Target, DUF2384 domain-containing protein: MSQAKKRTTAKKAATTKTTESHGKAARTLPLVPAGERLDGLVRAVGNNRVAELLQVSRSQPSRWRSGKEGIGPESTRKVLDLDYVLSRLAQLYPADVADTWLRSFNAHLGARPIDVLMLRGAGPVVEAIDAEAEGAFA

Starting minibinder: NGRKLTQQEFEEDLKTLLAIATWQGRVVEEQARTGLASEAEQRLSIRKFIRTLRRIARLIEDHL

Predicted complex (target, then binder):
């Protein structure tokens, strides 16, 4: 399982493939932004961790990145929400801390932030992140 | 029951806060060592660290 991060390096070669797909942009203009965002996520936290956060099989991110399987609308939303939230957390914490924050029960939310994110979208999670950032003045 | 978390919820929330505190403490230490951060940035980093330490204390206290 930990080898998945090394296979993620091979999946980052698929990142190059995704970039080449954008070179055919006439058919894939912003309608497939999730692939580029997914590549960035895998680079940031590794394939297995992305799969765990998105609550999909460990092979799912690589299948999406290689083009073997299309990213459906619901999965696209979840990838975009995760990318947005991790970008916001990166202003506060390194990737491993951000991953821990997302995956662990958060008393302020009454749930794991990743579960809130997958079920309700980014809004409530961003509010919790803003609360993290604002506490310095209390 | 208002405030009691299950043991697992407590352990998970505590794990996250400890990870955050470890990172924030490293930022404070690095800023002091390098001197590259402004005085205002150093005060902000210290306040974030102290806030996280208070959240940890409150979490533990509420769980007892």
């Amino acid at each position: 399982m930990s080898q998945a991060k090394k296979r993620t390096t091979a999946k980052k070669a698929a990142t190059t493939k995704t970039t080449e797909s954008h070179g055919k942009a006439a058919r894939t203009l912003p309608l497939v932004p999730a692939g580029e965002r997914l590549d960035g996520l895998v680079r940031a936290v590794g394939n297995n961790r992305v799969a765990e956060l998105l609550q999909v099989s460990r092979s799912q991110p690589s299948r999406w990145r290689s083009g073997k399987e299309g990213i459906g609308p619901e999965s696209t939303r979840k990838v975009l929400d995760l990318d947005y939230v991790l970008s916001r957390l990166a202003q506060l914490y390194p990737a491993d801390v951000a991953d821990t924050w997302l995956r662990s029960f958060n008393a302020h939310l009454g749930a794991r932030p990743i579960d809130v994110l997958m079920l309700r979208g980014a809004g409530p999670v961003v509010e919790a992140i803003d609360a993290e950032a604002e506490g310095a003045f209390a | 029951n208002g405030r009691k978390l299950t043991q697992q919820e407590f352990e998970e929330d505590l794990k996250t806060l400890l990870a955050i505190a470890t990172w924030q403490g490293r930022v404070v230490e690095e800023q002091a060592r390098t001197g590259l951060a402004s005085e205002a940035e150093q005060r902000l980093s210290i306040r974030k660290f102290i806030r996280t330490l208070r959240r940890i204390a409150r979490l533990i206290e509420d769980h007892l």

All structures and binding outcomes here are computed predictions, and none comes from an experiment.

## Design 1: K15→P and R51→S

With K15→P in the binder's first helix and R51→S in its second, predicted binding is greatly reduced. K15 originally rests against the target's T100, and R51 against its G135, but the variant cannot be placed reliably on the target. Proline may disrupt the helix and serine may be too short to reach G135, though their effects cannot be separated.

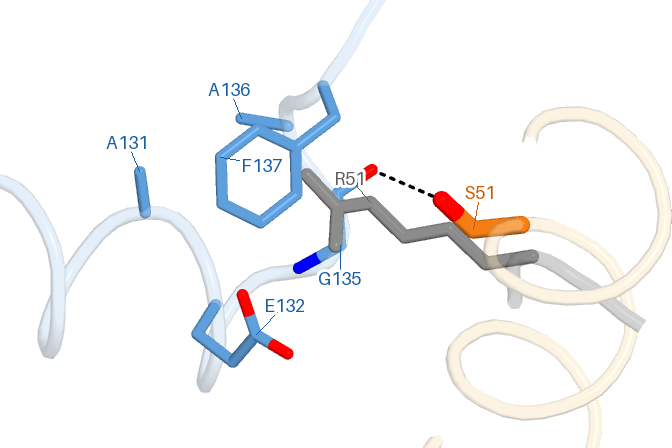
R51→S near target residues E132, G135 and A136, with the old side chain in gray, the new one in orange and the target's residues in blue. Each close-up shows one of several predicted models, with close polar atoms joined by dashes; some don't hold up in repeat predictions, and the text doesn't count them.

## Design 2: E12→L

The single replacement E12→L, in the first helix, sharply reduces predicted binding. The glutamate lies against S104 and F105 in a target loop, hydrogen-bonds to the F105 backbone and forms a salt bridge with the target's R112. A leucine side chain can make neither polar interaction, which may be why no dependable complex emerges.

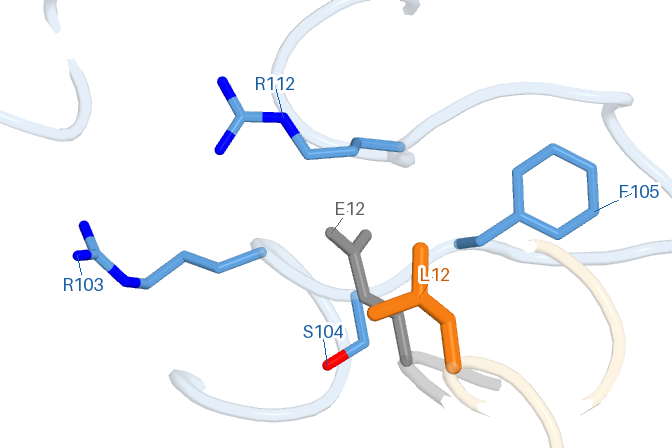
E12→L beside the target's S104, F105 and R112.

## Design 3: E9→Q and L44→R

Pairing E9→Q in the first helix with L44→R in the second leaves predicted binding much reduced. E9 touches the target's F105, whereas L44 has no consistent partner on the target. The variant's position is uncertain. Glutamine removes a charge near the interface, and arginine could disturb the binder's own packing, so either might be responsible.

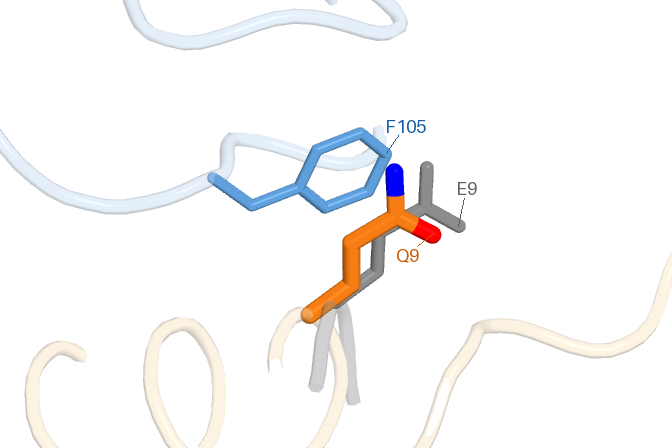
E9→Q next to the target's F105.

## Design 4: E12→F and R51→L

Predicted binding is strongly reduced when E12→F accompanies R51→L. Hydrophobic side chains take the place of the charged ones that meet the target's F105 loop and G135, and no clear binding arrangement remains. As with leucine at binder position 12, losing the glutamate's polar bonds is a plausible cause, although R51→L may contribute.

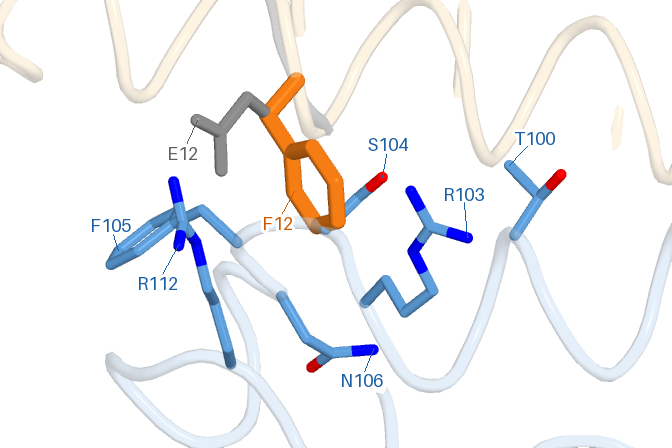
E12→F, superimposed on the earlier design's pose, with target residues S104, F105 and R112.

## Design 5: E12→K and L44→A

Together, E12→K and L44→A reduce predicted binding by a wide margin. Lysine puts a positive charge where the glutamate pairs with the target's positive R112, so repulsion is possible. Alanine also removes bulk from the binder's second helix. The modelled complex is too uncertain to confirm either explanation.

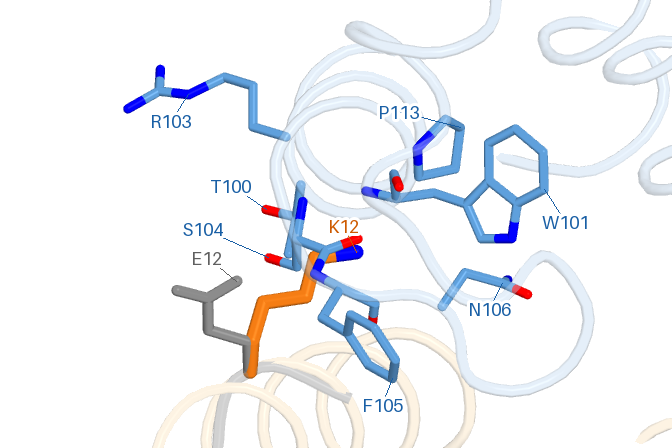
E12→K overlaid on the earlier pose, near the target's R103, S104 and F105.

## Design 6: T16→K

T16→K changes the middle of the first helix, and predicted binding is heavily reduced. Threonine fits against the target's W101 while hydrogen-bonding to its S104, doing two jobs with one compact side chain. The lysine variant has no well-defined placement, perhaps because a long, charged side chain cannot reproduce that close fit.

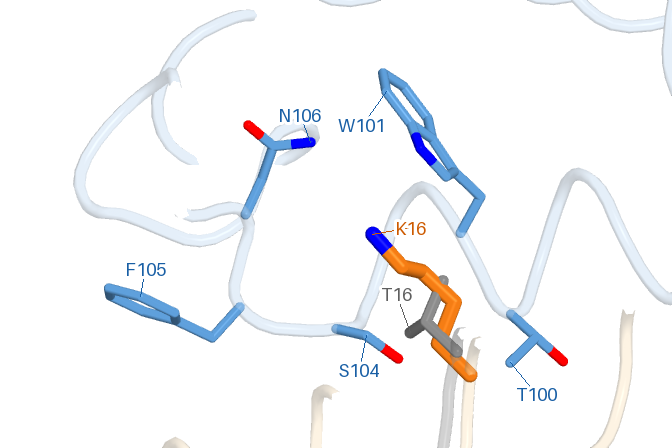
T16→K among target residues T100, W101 and S104.

## Design 7: T16→Q and K48→R

A large reduction in predicted binding follows T16→Q with K48→R. Beforehand, T16 engages the target's W101 and S104, while K48 in the second helix only grazes its A133. The new contacts cannot be assigned reliably. Glutamine can still form hydrogen bonds, hinting that size and shape matter at position 16, but this pair does not isolate its effect.

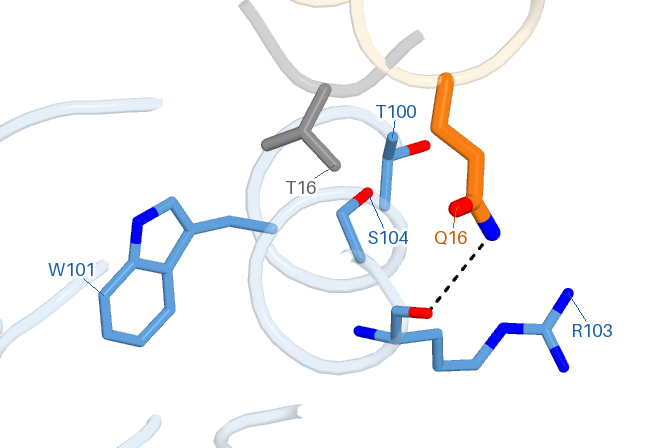
T16→Q with the target's T100, W101 and S104.

## Design 8: R55→N

On its own, R55→N in the second helix greatly reduces predicted binding. Arginine forms a salt bridge with E132 on a target helix. Asparagine is shorter and neutral, and the absence of a convincing complex suggests that this charge pair helps hold the binder in place. The starting sequence is still the best design so far.

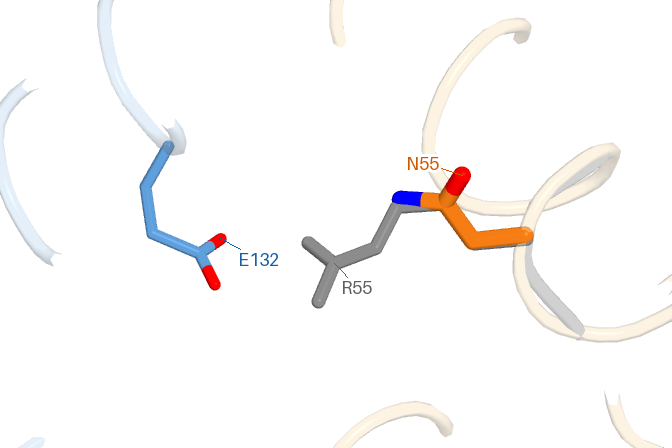
R55→N mapped onto the earlier pose, opposite the target's E132.

## Design 9: W23→F

With W23→F in the first helix, predicted binding is improved. Tryptophan contacts the target's P94, whereas phenylalanine lies against both P94 and its loop neighbour Y93. The smaller ring seems to fit this surface better while keeping a flat, nonpolar face. This becomes the best design so far, and F23 is carried forward.

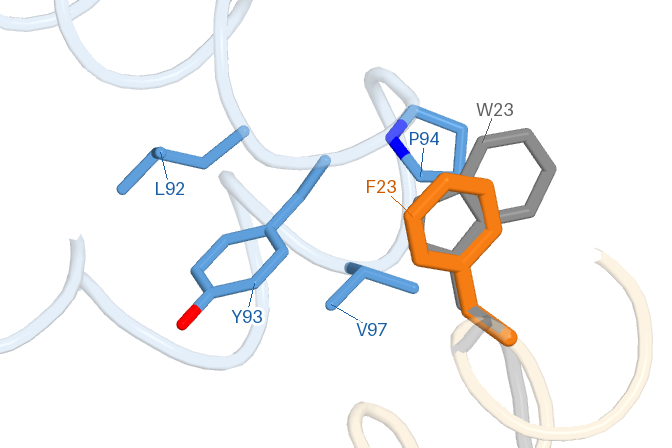
W23→F beside target residues Y93, P94 and V97.

## Design 10: E9→V and E12→W

Adding E9→V and E12→W leaves predicted binding sharply reduced. In the best design so far, both glutamates touch the target's F105, and E12 also meets its S104 and hydrogen-bonds to the F105 backbone. The variant cannot be positioned with confidence. Tryptophan probably cannot reproduce the glutamate's hydrogen bond, though valine's share in the loss is unknown.

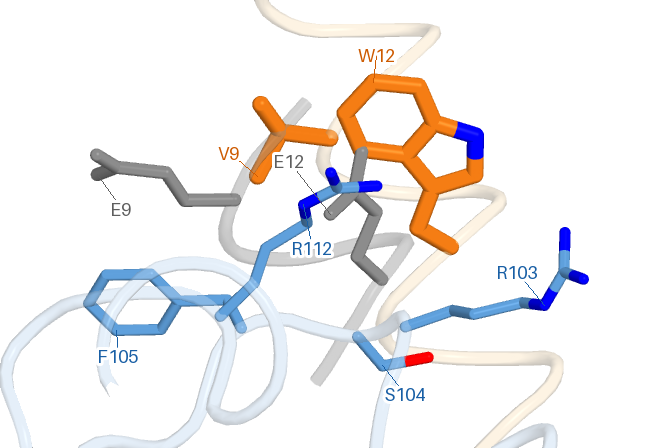
E12→W and E9→V around the target's S104, F105 and R112.

## Design 11: F23→S

Predicted binding is severely reduced by F23→S. The ring that covers the target's Y93 and P94 gives way to a small polar group, and the model no longer settles on a bound arrangement. This patch of the target appears to need a substantial hydrophobic surface opposite it.

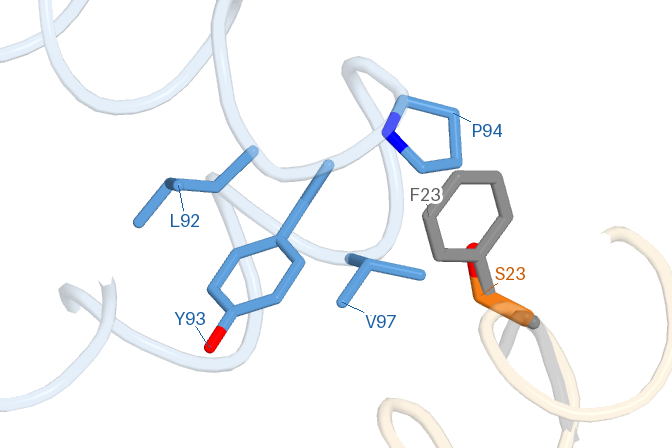
F23→S superimposed on the earlier pose, facing the target's Y93 and P94.

## Design 12: D13→I and R47→Y

The combination of D13→I in the first helix and R47→Y in the second greatly reduces predicted binding. D13 only brushes the target's F105, N106 and A107, and R47 has no persistent contact. The variant yields no trustworthy complex, and such marginal contacts do not explain the loss.

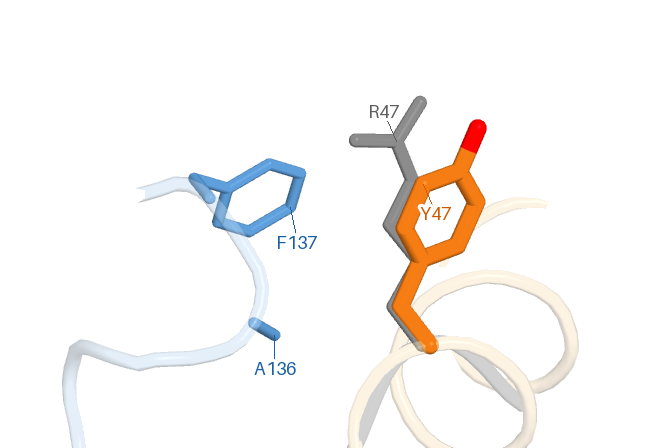
R47→Y overlaid on the earlier pose, near target residues A136 and F137.

## Design 13: Q24→F and A57→V

When Q24→F in the first helix joins A57→V in the second, predicted binding is improved. Q24 has no stable target contact, but F24 reaches the target's Y93, bringing two aromatic rings together. Binder position 57 makes no lasting contact before or after.

Elsewhere, the binder's E12 regains its salt bridge with the target's R112, and its R47 gains a hydrogen bond to the target backbone at A138. The new ring contact is a plausible source of the gain, but neither replacement is tested alone. Both are kept in the best design so far.

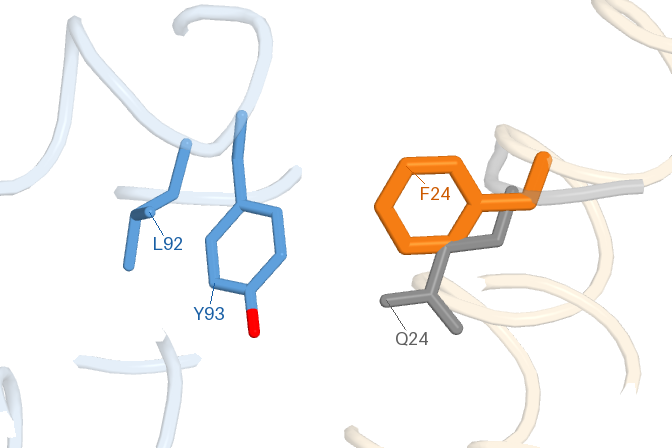
Q24→F next to the target's L92 and Y93.

## Design 14: L5→I and F24→L

L5→I, in the loop before the first helix, comes with F24→L, and predicted binding is much reduced. Isoleucine preserves L5's contact with the target's F105, but L24 loses F24's contact with its Y93. The binder's links from E12 to target R112 and from R47 to target A138 also disappear. The pattern points toward the missing ring, without ruling out a cost from I5.

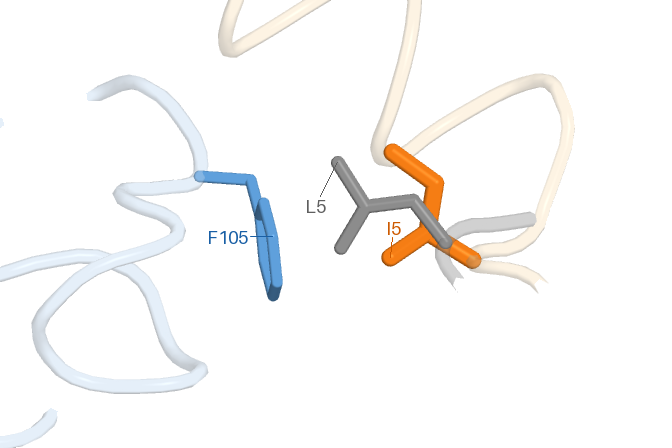
L5→I beside the target's F105.

## Design 15: T16→P and F24→W

Making T16→P and F24→W together strongly reduces predicted binding. T16 meets the target's W101 and S104, and F24 its Y93, but where their replacements sit is unclear. Proline lacks threonine's hydroxyl and tends to break helices, while tryptophan may be too bulky at position 24. Either could account for the result.

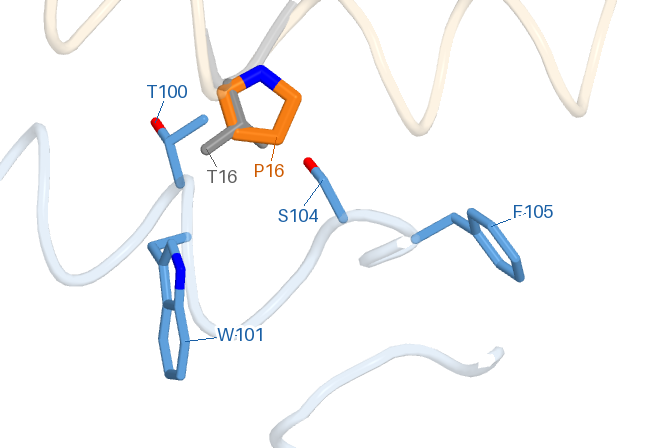
T16→P placed on the earlier pose, with target residues W101 and S104.

## Design 16: D13→V and R47→V

The pair D13→V and R47→V improves predicted binding. Where aspartate only skims the target's F105, N106 and A107, V13 settles against F105, plausibly because a small hydrophobic group suits that ring better than a charge does. V47 gives up the hydrogen bond to the target's A138, and the binder's K48 loses a contact with target A136, so those interactions appear dispensable here.

Both valines enter the best design so far, though neither can take sole credit. Design 12, with isoleucine and tyrosine at these positions, suggests that hydrophobicity at position 13 is not enough by itself.

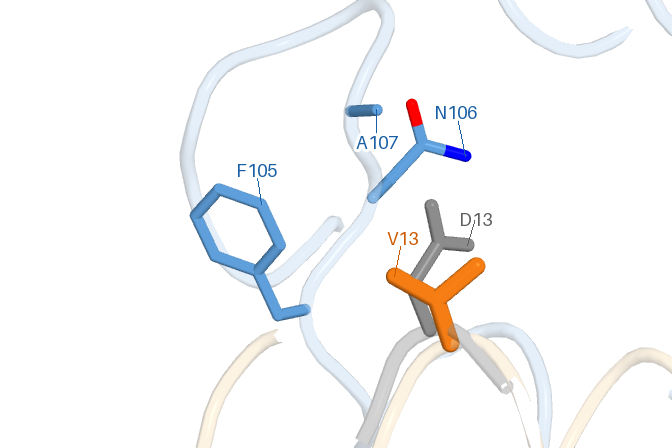
D13→V alongside the target's F105, N106 and A107.

## Design 17: E9→K and F23→M

Predicted binding is greatly reduced with E9→K and F23→M. K9 keeps the glutamate's contact with the target's F105. M23 touches the target's Y93 and P94, whereas F23 by now touches only P94, but the binder's F24 loses its hold on Y93. Flexible methionine may unsettle the neighbouring ring, or the charge reversal at position 9 may be costly. Keeping contacts at the replaced positions does not guarantee the same predicted binding.

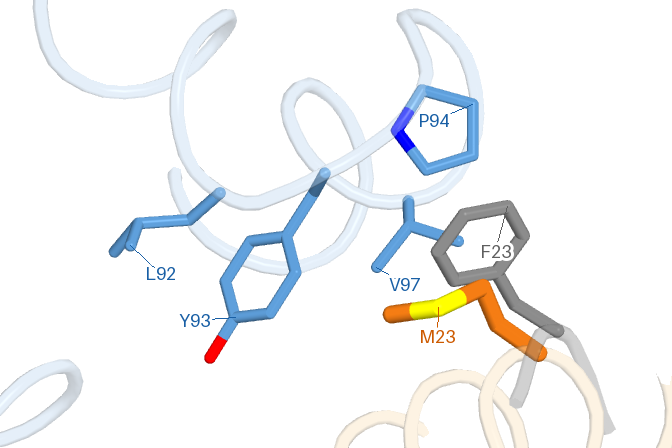
F23→M among target residues Y93, P94 and V97.

## Design 18: I20→W

I20→W in the first helix brings a steep reduction in predicted binding. Isoleucine sits against the target's Y93, about one helical turn from the binder's T16 on one side and F24 on the other. The much larger tryptophan probably crowds this part of the interface, and no reliable bound structure is found.

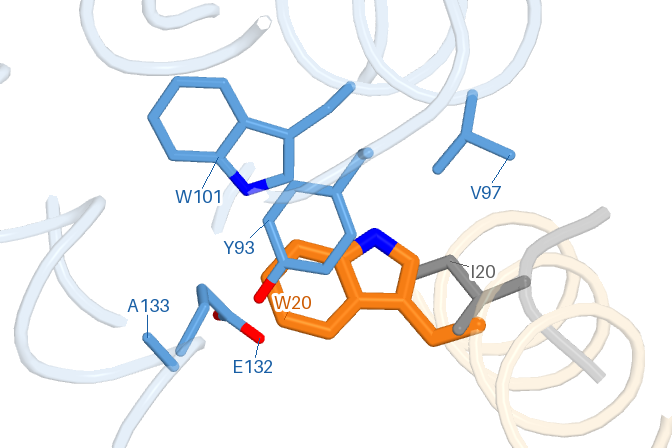
I20→W with the target's Y93, V97 and W101.

## Design 19: F23→L

After F23→L, predicted binding is heavily reduced. Phenylalanine rests on the target's P94, while the leucine variant has no clear placement. Leucine is hydrophobic but branched, so the result suggests that the target's proline is better matched by a flat aromatic face.

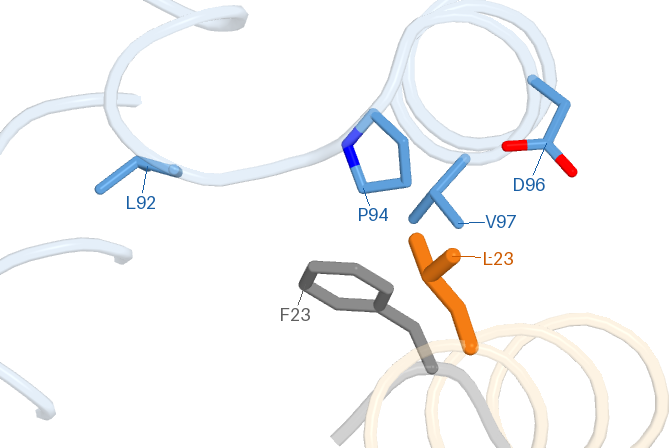
F23→L superimposed on the earlier pose, near the target's L92, P94 and V97.

## The best design overall

Design 16 is the best overall, carrying D13→V, W23→F, Q24→F, R47→V and A57→V. Its predicted binding is greatly improved over the start, and its interface is modelled with confidence.

Final sequence: NGRKLTQQEFEEVLKTLLAIATFFGRVVEEQARTGLASEAEQRLSIVKFIRTLRRIVRLIEDHL

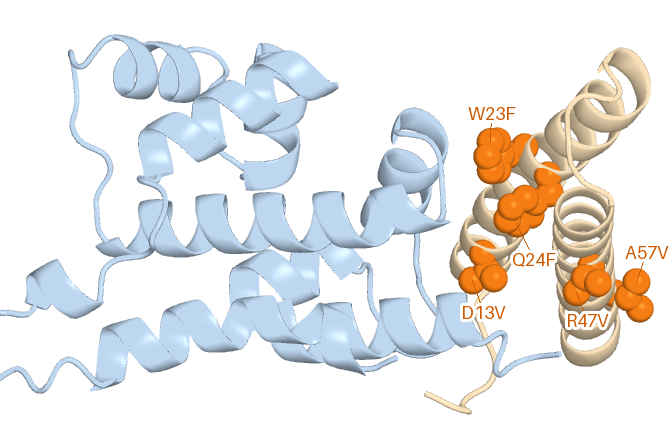
The whole final complex, with the target in pale blue, the binder in pale orange and the side chains that differ from the start as orange spheres.

## What this target wants from a binder

The predictions favor a helix that spans two target patches, one at Y93 and P94 and the other around F105. At the first, they favor phenylalanines at binder positions 23 and 24, supported by the moderately sized I20. At the second, the binder's L5, E9, E12 and V13 gather around the target's ring, with E12 supplying a hydrogen bond to the target backbone. Its salt bridge to target R112 comes and goes, and is not a steady feature of the final interface.

Between the patches, the binder's K15 lies against target T100, and the small, hydroxyl-bearing T16 meets target W101 and S104. From the second helix, the predictions favor the long, positive R55 opposite the target's E132.

The single replacements give the clearest guidance on what to avoid: leucine at binder position 12, lysine at 16, tryptophan at 20, serine or leucine at 23, and asparagine at 55. Paired replacements argue less directly against other changes to E9, E12, T16 or F24, and against proline within the first helix.